The target is a bacterial CULT domain-containing protein.

Target sequence: MFSLFSPVKGISGNGAKIYQCAACRGLVTYSDRLLRINASDRHFFLNPAGVECDFHTFSDCPGAVVHGGTTEVHTWFPGYRWRMAFCRHCGQHLGWHYEAVSTFERPRKFWGILVSHLIRR

Starting nanobody, numbered sequentially along the chain: EVQLVESGGGVVQPGGSLRLSCAASGFTISDYVMYWYRQAAGIERELIAAILWDGGTFYVDSVKGRFTISRDNSENTMYLQMNSLRAEDTGLYYCARLDLDPRGYGLYGAFLSWGQGTLVTVSS

Structure prediction before any mutation:
């Protein structure tokens, strides 16, 4: 019962935690931007080379930028194309930005950011 | 073939200045994020400065205000101007290019291509 009366984690009265780039400590995003995709805000996939990718999904990452072209090749989220996302401060790879292919798909966009590439305040 | 060749290192007294160069070949330097890293003895390489695709720059706090990263696109060369040098700036200085996996997976596919480094020694 205690958790039912607490503010929602990262969205309300307890204050949002800060996520910083692990390489440069620049602000990437906030915990109140965590977004559930397929009922979870944390995902674990193997990439095509067999490397484990453990990442959070966010609705917004003010400290990230995108670069390069988009593709659906090997997307982990059917209906979404992706491109690489980088720290806007130091340019380190952070993960991916996903954008819906269909205009009816929701959410329209979200970010996948590697846990290993973040420091939570 | 991608090559990064650092030069300009040397011995300098505290408070002195040096200008490092990173001559790039096999690619156009302005198309990439470029870095300066340094490695002191017994320590992992540390990021010290970056110049981004759009010309934006980044510096770690320990060098901010003393070091300036720049590039000359006509010479395909990146520079690090180091002023007000301190003993703790001693180390091997590397330029690096942020690479993307050319096969397009991108899922883990950013890595760094490195030069061989140039030694900076700050000593009295």
């Amino acid at each position: 019962m205690f958790s039912l009366f607490s503010p929602v984690k990262g969205i309300s009265g307890n204050g949002a935690k800060i996520y910083q780039c692990a390489a440069c400590r620049g602000l990437v995003t906030y915990s109140d931007r965590l977004l559930r995709i397929n009922a979870s805000d944390r995902h674990f996939f193997l990439n095509p080379a067999g490397v484990e990718c453990d990442f959070h999904t966010f609705s917004d990452c003010p400290g990230a930028v995108v670069h390069g072209g988009t593709t659906e090749v090997h997307t982990w989220f059917p209906g979404y194309r992706w491109r690489m996302a980088f720290c806007r401060h130091c340019g380190q790879h952070l993960g991916w930005h996903y954008e819906a292919v269909s205009t009816f798909e929701r959410p329209r966009k979200f970010w996948g950011i590697l846990v290993s590439h973040l420091i939570r305040r | 073939e991608v090559q990064l060749v650092e030069s300009g290192g040397g011995v300098v007294q505290p408070g002195g200045s040096l200008r490092l160069s990173c001559a790039a070949s096999g690619f156009t330097i302005s198309d990439y994020v470029m870095y300066w890293y340094r490695q002191a003895a017994g320590i992992e390489r540390e990021l010290i400065a970056a110049i981004l695709w759009d010309g934006g720059t980044f510096y770690v706090d320990s060098v901010k205000g003393r070091f300036t990263i720049s590039r000359d696109n006509s010479e395909n060369t990146m520079y690090l101007q180091m002023n007000s040098l301190r003993a703790e700036d001693t180390g091997l200085y590397y330029c690096a290019r942020l690479d993307l996996d050319p096969r397009g997976y991108g899922l883990y596919g950013a890595f760094l291509s490195w030069g061989q480094g140039t030694l900076v020694t700050v000593s009295s």

All structures and binding changes here came from a prediction model, not from measurements.

## Variant 1: Phe58His

The binder's Phe58, in CDR2, rested against the target's Cys24, His89 and Cys90. The predicted change in binding for Phe58His was a decrease. The model could not place this variant reliably, perhaps because a smaller, more polar ring suited the cysteine patch less well. The starting sequence remained the working design.

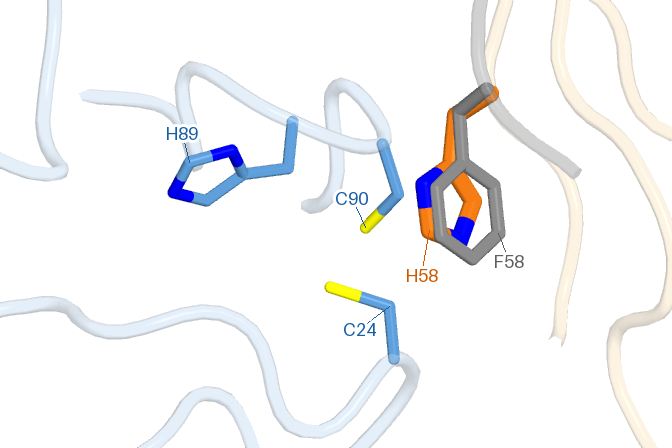
Phe58His near the target's Cys24, His89 and Cys90, with the old side chain gray, the new one orange and target residues blue. The close-ups each come from a single predicted structure, whose polar contacts are dashed; some don't hold up in repeat predictions, and the text doesn't count them.

## Variant 2: Leu107Lys

Leu107, in the binder's CDR3, touched the target's Pro48. The binder bearing Leu107Lys was predicted to stick far better than the working design, and took its place.

In a shifted pose, Lys107 made a backbone hydrogen bond to the target's Asn47 and lay against its Trp76, Trp82 and Trp96. Tryptophan rings favor both a nearby positive charge and lysine's long hydrocarbon stem, which may explain the gain. Contacts changed elsewhere too: binder Val33 picked up target Phe86, while binder Phe58 left target Cys24.

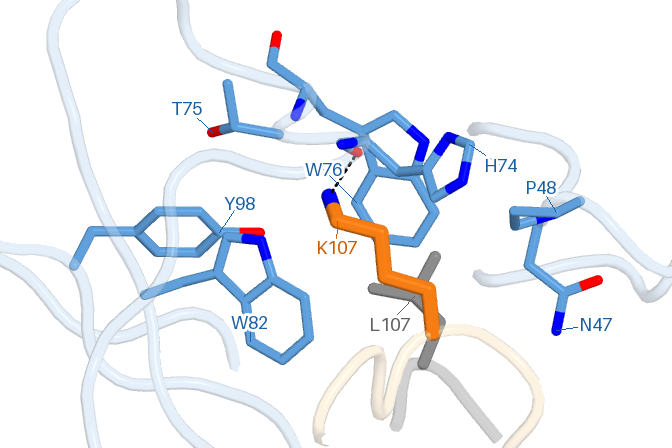
Leu107Lys with the target's Asn47, Pro48, Trp76 and Trp82.

## Variant 3: Tyr108Pro

Next along CDR3, Tyr108 made a backbone hydrogen bond to the target's Asn47 and covered its Pro48 and Ala49. For Tyr108Pro, the model expected binding to fall.

The pose moved, the proline met target Cys53 instead, and binder Lys107 lost target Trp76 and Trp82. Proline restricts the backbone, so it may have bent the loop and pulled its neighbor out of position.

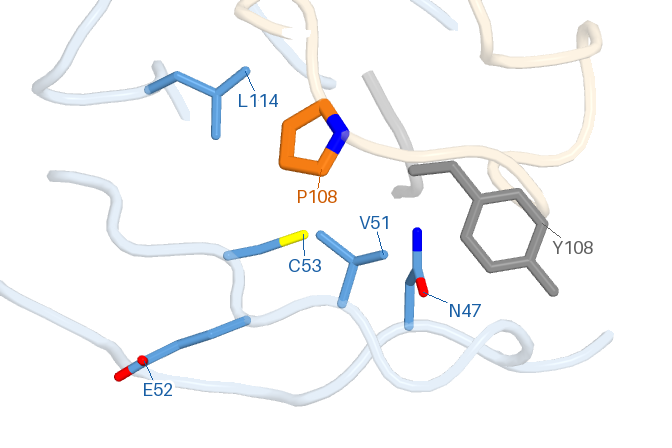
Tyr108Pro near the target's Asn47, Val51 and Cys53, with the old binder laid onto the new pose.

## Variant 4: Tyr35Trp and Tyr108Asn

The binder's Tyr35, in CDR1, hydrogen-bonded to the target backbone at Gly91 and His93 and leaned on Gln92 between them. It was swapped along with Tyr108, which lay over target Pro48 and Ala49. After Tyr35Trp and Tyr108Asn, the binder showed a large loss in predicted affinity relative to the working design.

No dependable pose emerged. Tryptophan lacks tyrosine's hydroxyl and asparagine lacks its ring, so either swap could have been responsible.

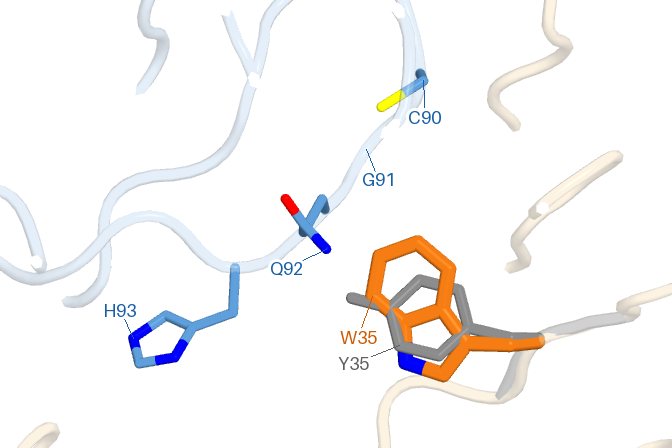
Tyr35Trp laid onto the earlier pose, beside the target's Cys90, Gly91, Gln92 and His93.

## Variant 5: Tyr35His and Tyr108His

The same two binder tyrosines, hydrogen-bond partners of the target's Gly91, His93 and Asn47, both became histidine. The computed change in binding was a large decrease.

The binder shifted, with His35 bonding to the backbone of target Cys90. Its His108 sat against the target's Trp76, Trp82 and Trp96, making a backbone hydrogen bond to the last. These new contacts apparently could not replace the old arrangement, though neither swap can be singled out.

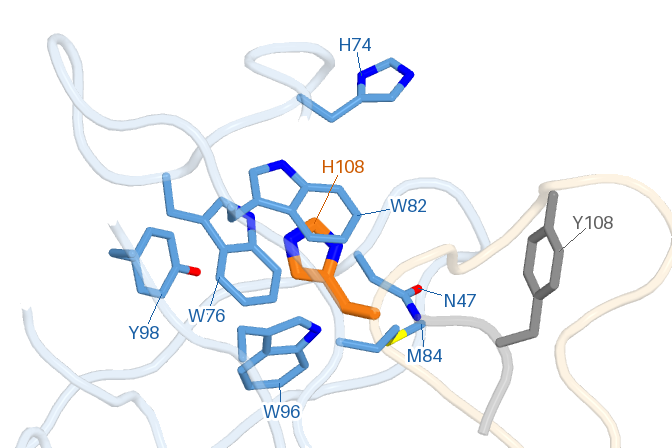
Tyr108His among the target's Trp76, Trp82 and Trp96, with the old binder laid onto the new pose.

## Variant 6: Lys107Val

The binder's Lys107 lay against the target's tryptophan cluster. With Lys107Val, the binder was predicted to stick far worse than the working design.

The model found no convincing placement. Valine, like the original leucine, is branched and uncharged, which suggests that this position needed reach, positive charge or both.

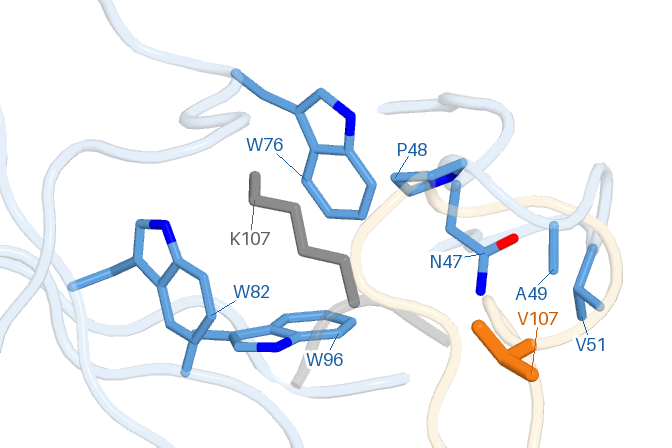
Lys107Val laid onto the earlier pose, near the target's Asn47, Trp76, Trp82 and Trp96.

## Variant 7: Gly104Lys and Tyr105Ser

In CDR3, Gly104 grazed target Thr71, while Tyr105 rested on target Val73 and His74. For Gly104Lys with Tyr105Ser, the model expected binding to fall sharply.

The pose was too uncertain to interpret. Losing glycine's flexibility, losing the aromatic ring, or both could account for the drop.

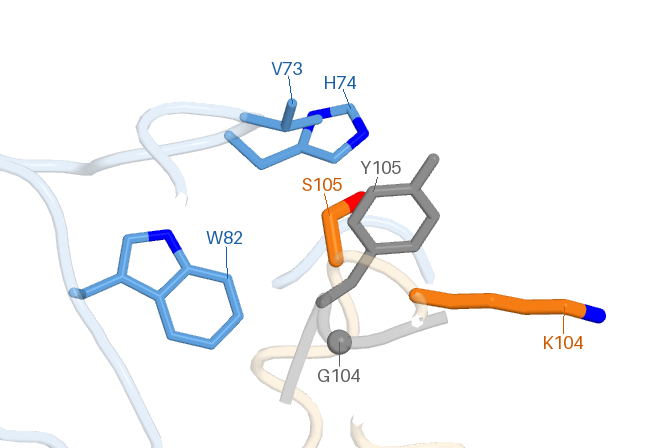
Gly104Lys and Tyr105Ser with the target's Val73, His74 and Trp82.

## Variant 8: Val33Ile and Tyr105Phe

Val33, in CDR1, touched target Phe86, and was changed together with Tyr105, the partner of target Val73 and His74. After Val33Ile and Tyr105Phe, modelled affinity was far below that of the working design.

There was no reliable pose to explain why. The pair only added a methyl group and removed a hydroxyl, so the fit at one or both sites may have been tight.

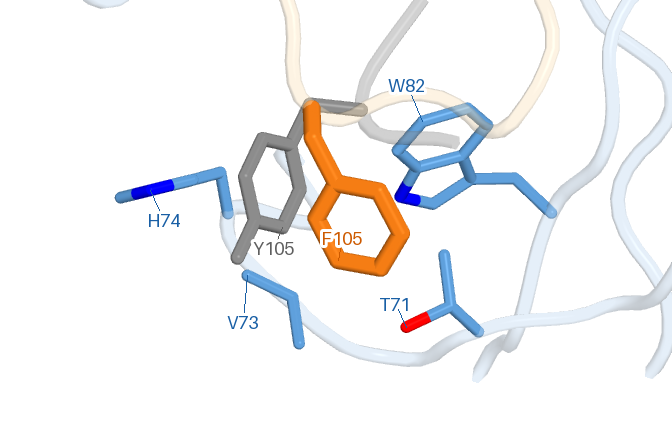
Tyr105Phe laid onto the earlier pose, near the target's Thr71, Val73 and His74.

## Variant 9: Leu52Ile and Leu100Arg

Leu52 in CDR2 contacted the target's His67 and Phe86, and Leu100 in CDR3 contacted its Met84. The predicted effect of Leu52Ile with Leu100Arg was a large decrease in binding.

The model could not settle on a complex. Arginine may have brought charge into a greasy patch, or isoleucine's branch near the backbone may have disturbed the packing.

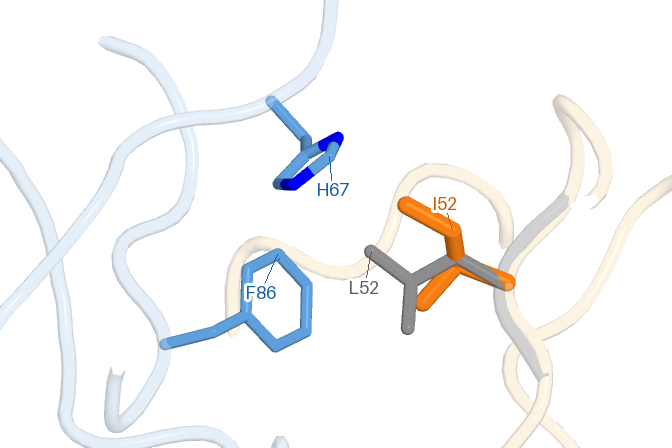
Leu52Ile laid onto the earlier pose, beside the target's His67 and Phe86.

## Variant 10: Gly106Ala

Gly106, in CDR3, only brushed the target's Trp82. The binder bearing Gly106Ala was expected to stick less well than the working design.

The alanine made no consistent contact with the target, so the contacts explain little. The loop may have needed a backbone shape that glycine adopts more easily.

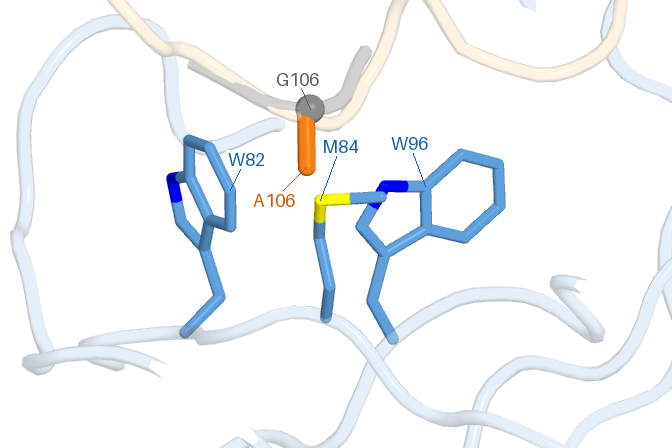
Gly106Ala with the target's Trp82, Met84 and Trp96.

## Variant 11: Trp53Lys and Tyr108Ser

Trp53, in CDR2, spanned the target's His67, Met84 and Phe86, while binder Tyr108 covered target Pro48 and Ala49. For Trp53Lys with Tyr108Ser, the model expected binding to drop steeply.

No trustworthy pose remained. Removing two large rings probably cost packing surface, but their separate shares are unknown.

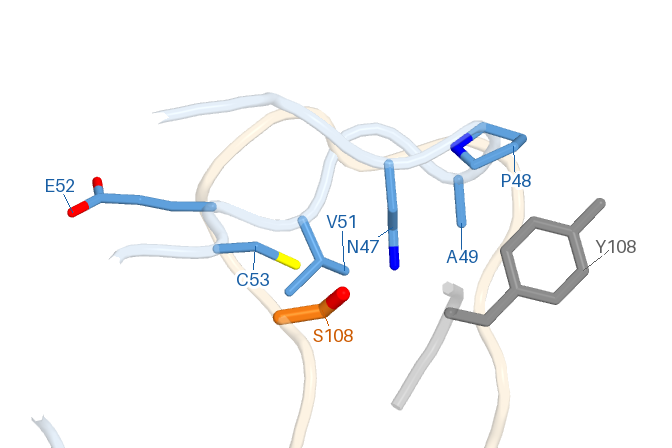
Tyr108Ser laid onto the earlier pose, near the target's Asn47, Pro48 and Ala49.

## Variant 12: Gly56Ser and Leu100Met

Gly56, in CDR2, had no lasting contact with the target, and the binder's Leu100 sat against target Met84. After Gly56Ser and Leu100Met, the binder showed a gain in predicted affinity, and both swaps joined Lys107 in the working design.

Ser56 just reached target His67, and Met100 only skimmed target Met84. Such light contacts do not explain the improvement, and neither swap was tested alone.

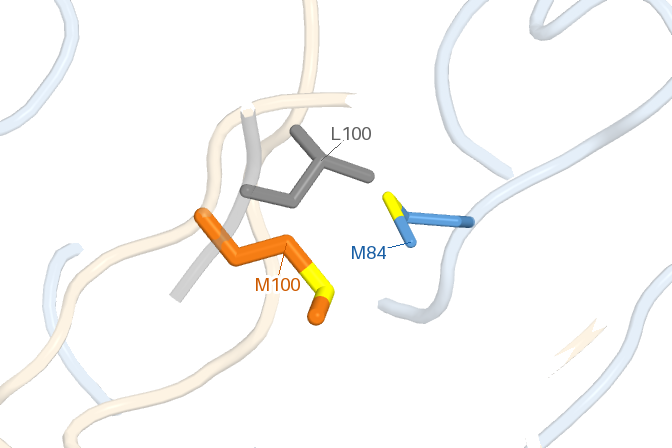
Leu100Met beside the target's Met84.

## Variant 13: Asp54Ile

Asp54, in CDR2, hydrogen-bonded to the target's His67. The computed change in binding for Asp54Ile was a large decrease.

Isoleucine still touched that histidine, but its side chain could not form the bond. The histidine therefore seemed to need a polar partner here, possibly a negatively charged one.

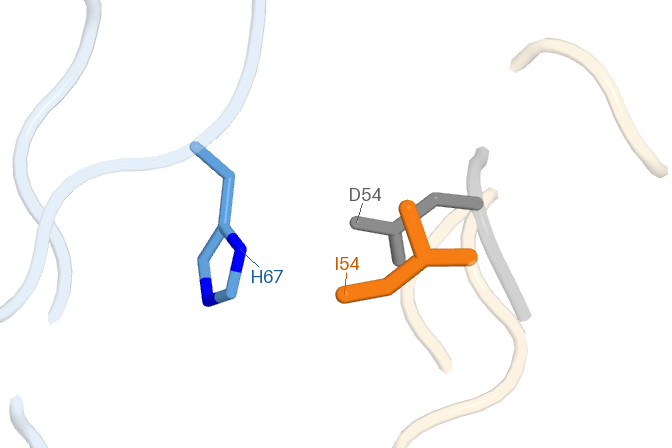
Asp54Ile beside the target's His67.

## Variant 14: Tyr35Val

The binder's Tyr35 still bonded to the target backbone at Gly91 and His93, and lay against target Gly91 and Gln92. The binder bearing Tyr35Val was predicted to stick far worse than the working design.

Its placement was uncertain, but this swap isolated position 35. Valine has neither the ring nor the hydroxyl, and a need for that combination would also fit the earlier tryptophan and histidine variants.

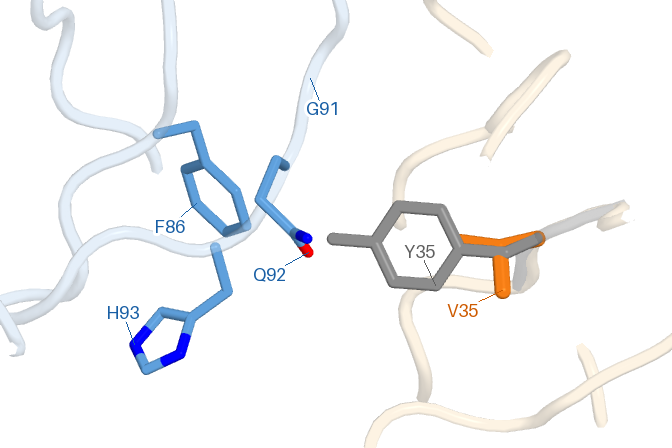
Tyr35Val laid onto the earlier pose, near the target's Gly91, Gln92 and His93.

## Variant 15: Phe58Tyr and Arg103Phe

The binder's Phe58 now rested on the target's Arg88, Cys90 and Gly91, while Arg103 in CDR3 lightly touched target His74. For Phe58Tyr with Arg103Phe, the model expected binding to fall.

Tyr58 kept the same partners, and Phe103 found no stable one. The pose shifted, and binder Tyr108 lost its packing against target Asn47 and Pro48. That distant loss may explain the decline, though either swap could have triggered it.

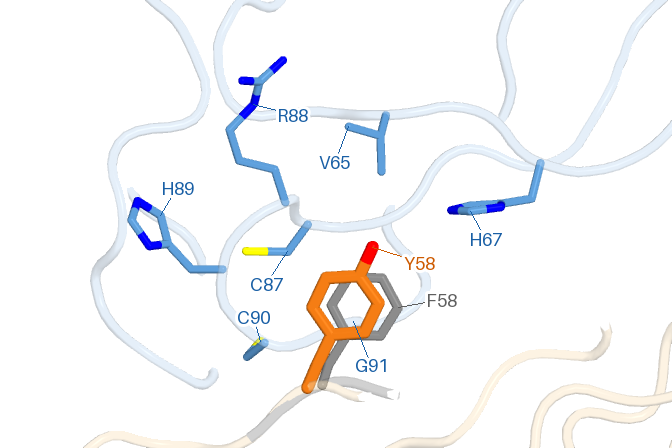
Phe58Tyr with the target's Arg88, His89, Cys90 and Gly91.

## The resulting design

The best design overall was variant 12, carrying Gly56Ser, Leu100Met and Leu107Lys. It was predicted to bind far better than the start, with moderate confidence in the modelled interface.

Final sequence: EVQLVESGGGVVQPGGSLRLSCAASGFTISDYVMYWYRQAAGIERELIAAILWDGSTFYVDSVKGRFTISRDNSENTMYLQMNSLRAEDTGLYYCARLDMDPRGYGKYGAFLSWGQGTLVTVSS

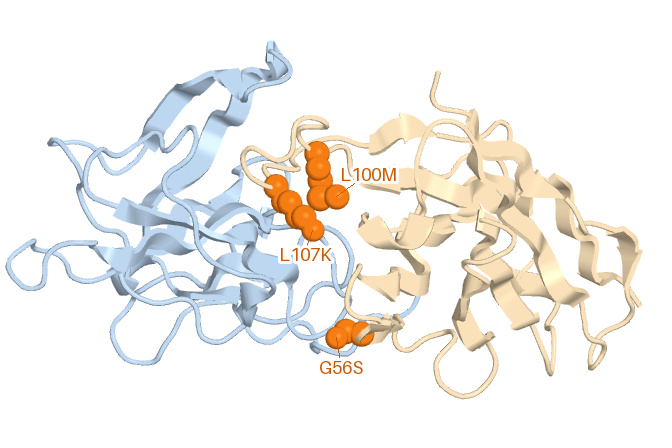
The final complex, with the target pale blue, the binder pale orange and the side chains that differ from the start as orange spheres.

## What this target wants

The predictions favored hydrophobic cover over the target's Met84 and Phe86, supplied by the binder's Val33, Leu52, Trp53 and Leu98. Nearby, binder Phe58 and framework Leu47 covered the region around target Cys90. Specific polar partners also appeared important: binder Tyr35 for the backbone of target Gly91 and His93, and binder Asp54 for target His67.

In CDR3, the best design used aromatic rings, with Tyr105 on target Val73 and His74, Tyr108 on target Asn47 and Pro48, and Phe111 on target Val51. Lysine was strongly favored over leucine or valine at binder position 107, although its tryptophan contacts were not among the main ones in the final model. The binder's Ser56 and Met100 were favored as a pair.

On the binder, the predictions argued against replacing Tyr35 or Asp54 with nonpolar side chains, putting histidine at 58, or stiffening CDR3 with alanine at 106 or proline at 108. Variants that changed Leu52, Trp53 or Tyr105 also fared poorly, but each carried a second swap, so the case for keeping those residues is less direct.